Target, a histone-lysine N-methyltransferase (H3 lysine-79 specific) from Phytophthora: MPHRNAGELIPSGISSLLRELGGLCESDVFLDIGSGVGNVVVQVVLATNVAKALGVEVRQDLNDLGMKMIAKSVNSRRLLERSQLVCQDIMDMRISITPPYADATVVYWNNLLFEPRVIEFVKEELSGMFLLRKVVSSLNLCPRHRDLCHNAFCGAFKLEKVLYLPCSWKANLQQVFVYQSQ

Starting nanobody, numbered sequentially along its chain: QVQLVETGGGLVQPGGSLRLSCTASGFTFGDHRMNWVRQAPGKGLEWLSGIDADGGTTYYVDSVKGRFTISRDNAKNTLYLQMNSLQPDDTAVYFCARKDFDPGSGDRLKVYWGQGTQVTVSS

Here is the predicted structure of the unmutated complex.
Amino acid sequence: MPHRNAGELIPSGISSLLRELGGLCESDVFLDIGSGVGNVVVQVVLATNVAKALGVEVRQDLNDLGMKMIAKSVNSRRLLERSQLVCQDIMDMRISITPPYADATVVYWNNLLFEPRVIEFVKEELSGMFLLRKVVSSLNLCPRHRDLCHNAFCGAFKLEKVLYLPCSWKANLQQVFVYQSQ
Amino acid sequence: QVQLVETGGGLVQPGGSLRLSCTASGFTFGDHRMNWVRQAPGKGLEWLSGIDADGGTTYYVDSVKGRFTISRDNAKNTLYLQMNSLQPDDTAVYFCARKDFDPGSGDRLKVYWGQGTQVTVSS
């Protein structure tokens, strides 16, 4: 899976996303699924008052680079206090029941290159996360009418808005889907 | 003030059944979507099922679909969870819960919980 080649939002795109979410505060726990080197996690911690920002990344080389960047940052104190990057396969985690992931209130999931079976697994896990209020996805997770969707996600979340934000791999904007808990 | 009281938990053998009840007071029960949530030892909160205010639409996570049935009786201010084919992995404290959203920016959650009722599935 060529995760390095997937588009990611650049800092201005993440700033716009955070504004569209209405900001994050001390009661929020942010989770980035497929966090790469952790750029989104870092920006969330530095730009908001979030309680914790978590990242899950399957590639050890990317996760290790992210942890090095955090350790060397002029902001390393705040980053070490409020962020956590882990190298794990999301399929091997039960994020819906495993602290601190089960406490996530906002999920960011750049999933353009995720395999369909992983997408369905994560959708089911997200459905079980009772405190989760916003899901941000690169893919439309409920493309069919709600009555035709057998996944619990489509019952637990509704599409709130579609955004077009700056990203790293093309001149055009990246489409981003924002789901609200119901 | 909002109160939610769960009853009906207990010890049951694998394959057995239990029916949980949740009595609500301090709010207009029929105006709110209601939920069942559980917490197994050492685990986070797991949402299991939801039901809309009038009882017309129900939702389930896959792990309980077909085994658990959520229902409500708005005249009695009571939420129910019928649990069939119980397995050891269903062992948890079960809570009924009401979600509210702050209408301000960010749509922050306010959650009202009961005290919970213990369900133990063991041979």

All structures and effects here are computed predictions, with no lab measurement behind them.

## Trial 1: Gly106

Problem: Does changing the binder's glycine 106 to phenylalanine improve predicted binding over the starting baseline?

Solution: No, it declines. In CDR3, Gly106 makes a backbone hydrogen bond to target Arg133. Phenylalanine only grazes that residue, so the missing bond may explain the loss.

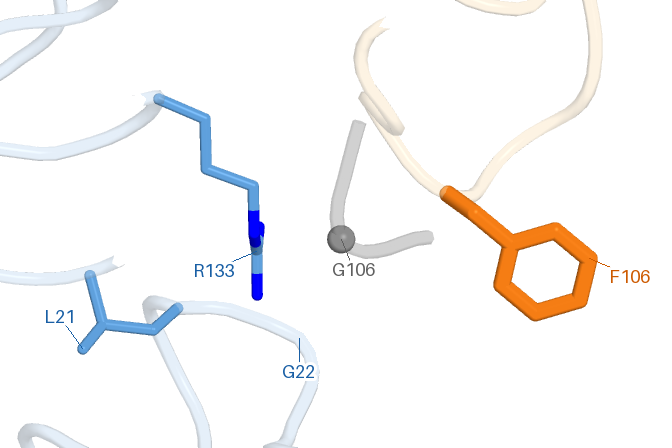
Glycine 106 (gray) to phenylalanine (orange), with target Leu21, Gly22 and Arg133 (blue). Each close-up shows one of several predicted models, with close polar atoms joined by dashes; a bond that most other predictions lack is treated as absent in the text.

## Trial 2: Arg33

Problem: Is predicted binding lower or higher after changing arginine 33 to glutamate?

Solution: Much lower. In CDR1, Arg33 rests against target Gln182 and hydrogen-bonds to its backbone. Glutamate is shorter and cannot donate that bond, a plausible cause, though the variant cannot be placed reliably.

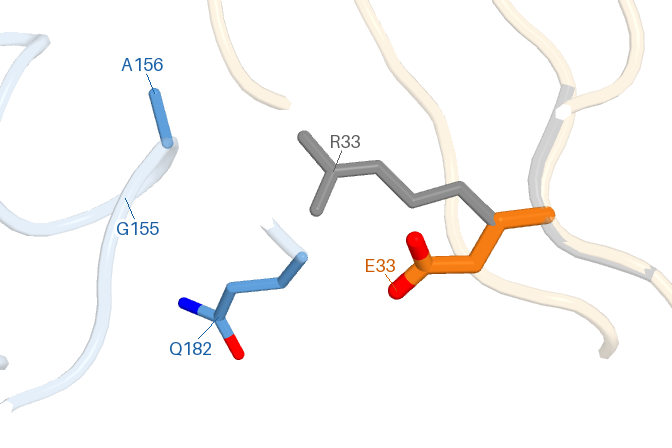
Arginine 33 to glutamate, overlaid on the baseline pose, with target Gly155, Ala156 and Gln182.

## Trial 3: Ser105

Problem: Predicted gain, loss or no change from serine 105 to leucine?

Solution: Essentially no change, so the baseline stays. Neither residue keeps a steady hold on the target from this CDR3 position.

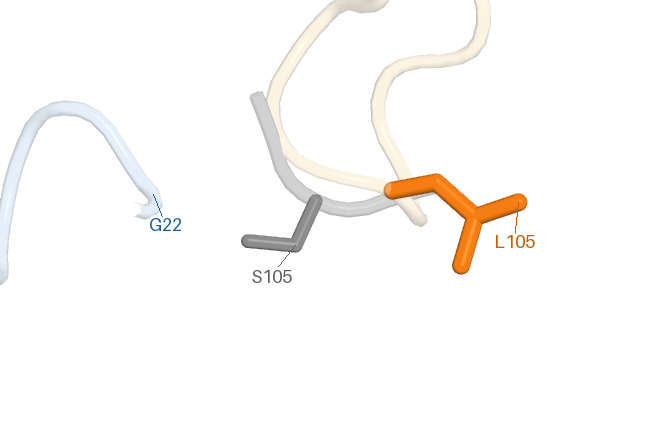
Serine 105 to leucine, with target Gly22.

## Trial 4: Ser105

Problem: Does changing serine 105 to phenylalanine improve predicted binding?

Solution: No, it is on a par, and serine stays. The ring finds no lasting partner either. Binder Lys43 loses its contact with target Ile97, at no apparent cost.

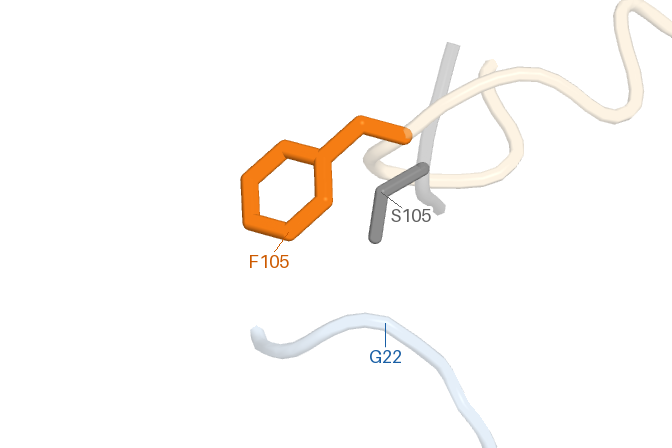
Serine 105 to phenylalanine, with target Gly22.

## Trial 5: Val111

Problem: Is modelled binding lower or higher after changing valine 111 to isoleucine?

Solution: Higher, and Ile111 joins the baseline. Both CDR3 side chains lie against target Phe130. Isoleucine's extra carbon may fill the space beside that hydrophobic ring more snugly.

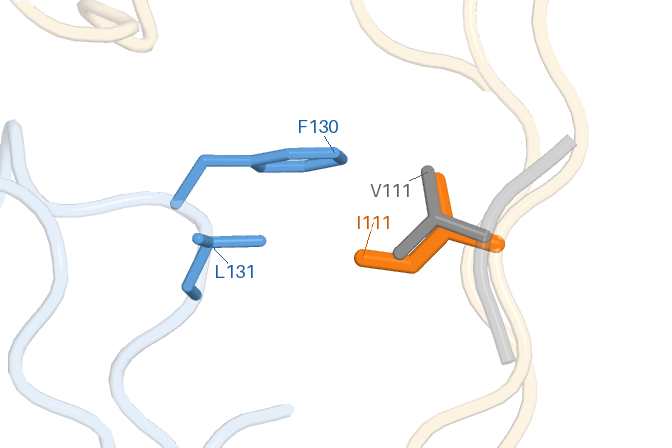
Valine 111 to isoleucine, with target Phe130 and Leu131.

## Trial 6: Leu109

Problem: Predicted gain, loss or no change from leucine 109 to glutamate?

Solution: A large loss. Leu109 in CDR3 nestles against target Leu131 and Arg133. The variant has no dependable pose, possibly because burying a charge beside the target's leucine is costly, even with an arginine nearby.

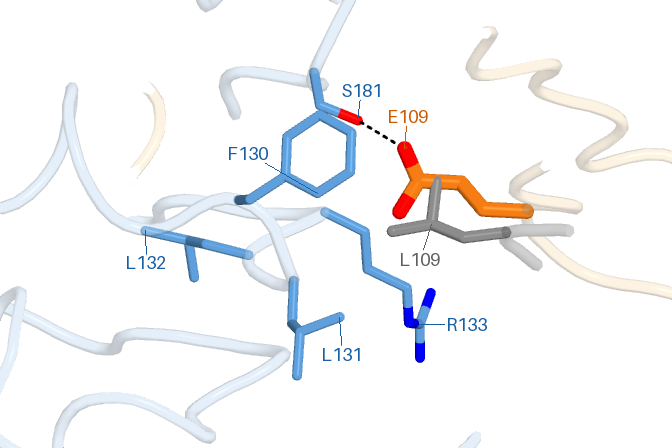
Leucine 109 to glutamate, with target Phe130, Leu131, Leu132 and Arg133.

## Trial 7: Phe101

Problem: Does changing phenylalanine 101 to isoleucine improve predicted binding over the baseline?

Solution: Yes, and Ile101 is carried forward. The CDR3 phenylalanine only brushes target Gln180 and Ser181, whereas isoleucine settles against Ser181. The smaller, branched shape seems to fit better.

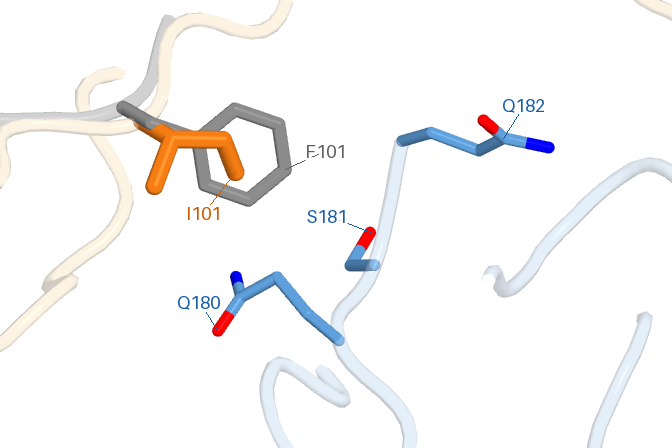
Phenylalanine 101 to isoleucine, with target Gln180, Ser181 and Gln182.

## Trial 8: Tyr59, Lys99 and Ile101

Problem: Is predicted binding lower or higher after changing tyrosine 59 to leucine, lysine 99 to threonine and isoleucine 101 to glutamine?

Solution: Much lower. In the baseline, CDR2's Tyr59 touches target Gly155, and Ile101 touches target Ser181. CDR3's Lys99 lies against target Phe130, hydrogen-bonding to its backbone and to Ser181. Threonine probably lacks that reach, but the variant's placement is uncertain and no single change can be blamed.

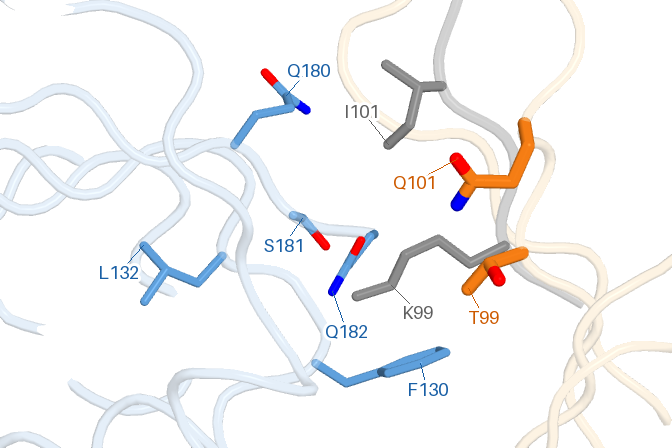
Lysine 99 to threonine and isoleucine 101 to glutamine, overlaid on the baseline pose, with target Phe130, Gln180 and Ser181.

## Trial 9: Ala97

Problem: Predicted gain, loss or no change from alanine 97 to methionine?

Solution: A large loss. At the base of CDR3, Ala97 sets its methyl group against target Phe130. Methionine yields no convincing pose, suggesting there is too little room for it.

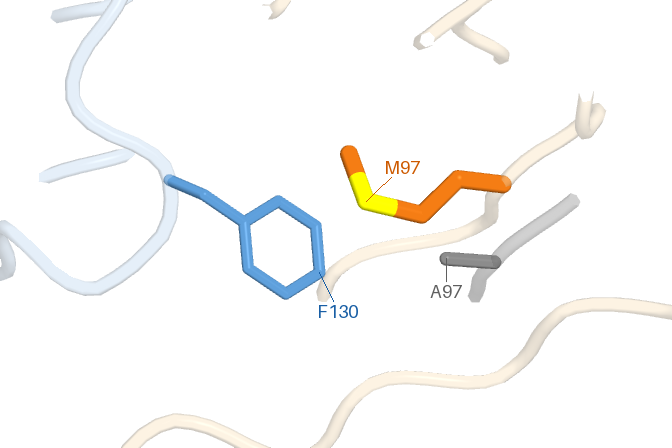
Alanine 97 to methionine, with target Phe130.

## Trial 10: Arg108

Problem: Does changing arginine 108 to tryptophan improve computed binding?

Solution: No, it declines sharply. Arg108 in CDR3 forms a salt bridge with target Asp28 while leaning on the like-charged target Arg133. Tryptophan touches both, plus target Cys25, but this neutral packing apparently cannot replace the charge pair.

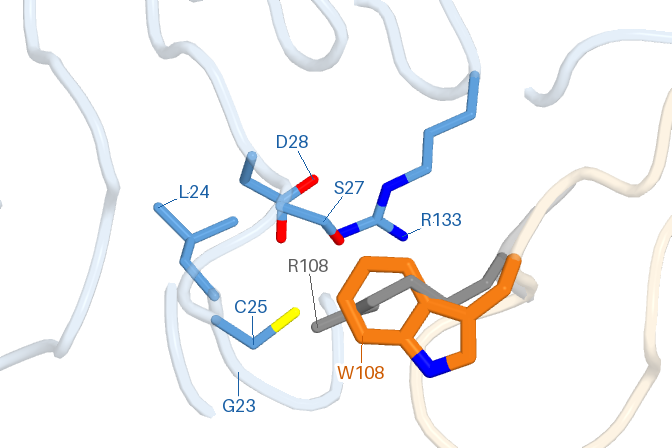
Arginine 108 to tryptophan, with target Cys25, Asp28 and Arg133.

## Trial 11: Arg33

Problem: Is predicted binding lower or higher after changing arginine 33 to leucine?

Solution: Lower. In this baseline, Arg33 hydrogen-bonds to the backbone of target Gly155 and touches target Gln182. Leucine keeps neither contact, and binder Ile101 slips off target Ser181. As with glutamate, the absence of a long hydrogen-bond donor probably matters.

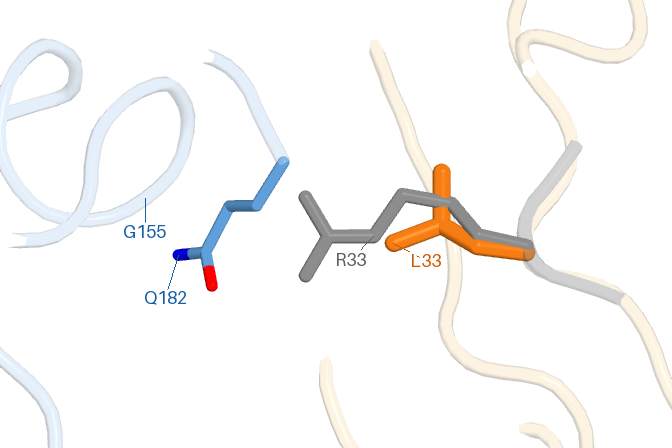
Arginine 33 to leucine, with target Gly155 and Gln182.

## Trial 12: Arg33, Gly106 and Ile111

Problem: Predicted gain, loss or no change from arginine 33 to lysine, glycine 106 to proline and isoleucine 111 to valine?

Solution: A large loss. Lys33 lacks the bond to target Gly155 and only skims Gln182. Pro106 grazes target Gln180, while the backbone bond to target Arg133 passes to binder Asp107. Val111 still meets target Phe130, but binder Leu109 loses target Leu131. Valine fared less well than isoleucine before, though each change's share here is unknown.

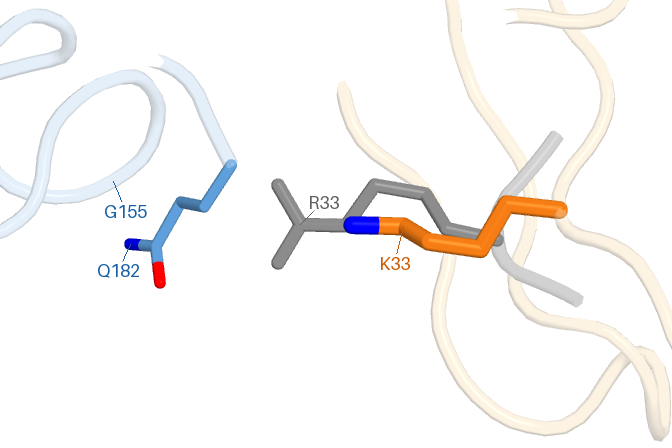
Arginine 33 to lysine, with target Gly155 and Gln182.

## Trial 13: Ile101

Problem: Does changing isoleucine 101 to aspartate improve predicted binding?

Solution: No, it falls steeply. Aspartate gives up isoleucine's contact with target Ser181, and binder Lys99 loses its hydrogen bond there. Binder Asp107 also parts from target Lys134 and Glu160. The added negative charge may unsettle the loop.

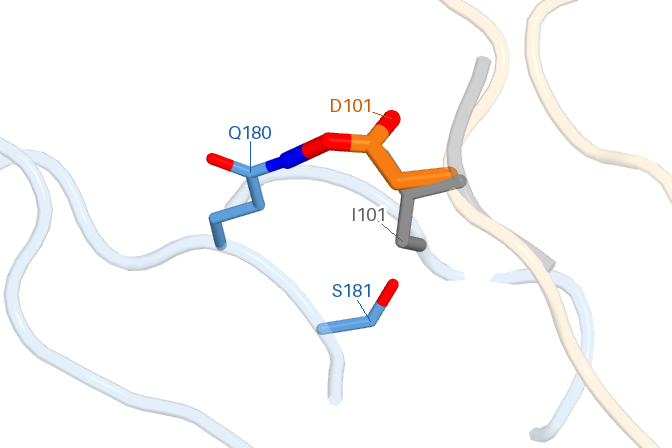
Isoleucine 101 to aspartate, with target Gln180 and Ser181.

## Trial 14: Ala97

Problem: Is modelled binding lower or higher after changing alanine 97 to valine?

Solution: Much lower. Valine still touches target Phe130, while binder Arg33 loses target Gln182. These contacts hardly explain so large a drop, but together with the methionine result it suggests crowding.

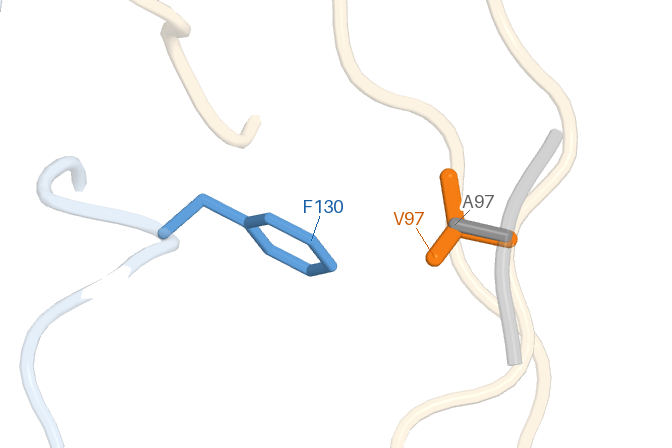
Alanine 97 to valine, with target Phe130.

## Trial 15: Asp107

Problem: Predicted gain, loss or no change from aspartate 107 to valine?

Solution: A loss. Asp107 in CDR3 touches target Gln180 and forms a salt bridge with target Lys134, despite the target's negative Glu160 nearby. Valine trades these for a backbone hydrogen bond to target Arg133, apparently too little compensation.

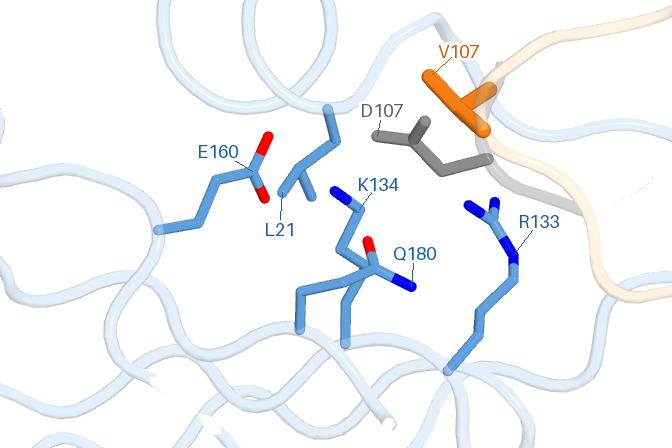
Aspartate 107 to valine, with target Arg133, Lys134, Glu160 and Gln180.

## Trial 16: Ile101, Gly106 and Asp107

Problem: Does changing isoleucine 101 to threonine, glycine 106 to phenylalanine and aspartate 107 to glycine improve predicted binding?

Solution: Yes, and all three enter the baseline. Phe106 lies against target Leu21 and Gly22, and its backbone hydrogen-bonds to target Lys134 as well as Arg133. Gly107 gives up the salt bridge but bonds through its backbone to target Gln180. Binder Arg108 gains a bond to the backbone of target Gly23, while Thr101 only brushes target Gln180 and Ser181.

Phenylalanine alone was a loss in trial 1, so context matters. A flexible glycine next door may let the ring settle, but no variant isolates that effect.

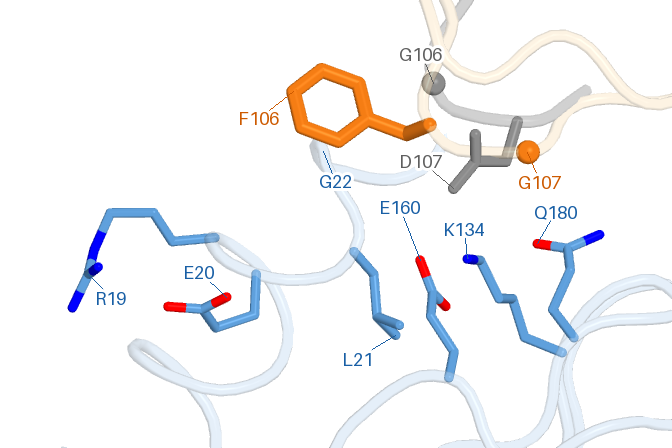
Glycine 106 to phenylalanine and aspartate 107 to glycine, with target Leu21, Gly22, Lys134 and Gln180.

## What the predictions favor

The best design carries Thr101, Phe106, Gly107 and Ile111, and is predicted to bind far better than the start: QVQLVETGGGLVQPGGSLRLSCTASGFTFGDHRMNWVRQAPGKGLEWLSGIDADGGTTYYVDSVKGRFTISRDNAKNTLYLQMNSLQPDDTAVYFCARKDTDPGSFGRLKIYWGQGTQVTVSS

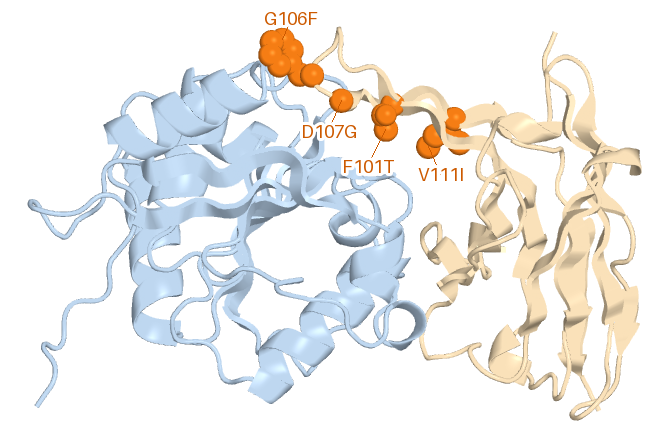
The final complex, with the target pale blue, the binder pale orange and side chains that differ from the start as orange spheres.

The predictions favor a close fit around target Phe130, supplied by binder Asn35, Val37, Trp47, Ala97, Lys99, Ile111 and Trp113. Position 97 does best as a small alanine, while 111 prefers isoleucine to valine. The framework also meets target Ile97, Glu124 and Gly128, through residues these trials leave unchanged.

Around that core, the favored binder has a long hydrogen-bond donor in Arg33, a positive Arg108 facing target Asp28, and a hydrophobic Leu109 against target Leu131. Position 101 does well with a compact, uncharged side chain, and 105 appears indifferent to added bulk. Phe106 and Gly107 are favored as a set with Thr101.

The predictions argue against enlarging Ala97, placing acidic residues at 33, 101 or 109, and trading the arginines at 33 or 108 for hydrophobic side chains.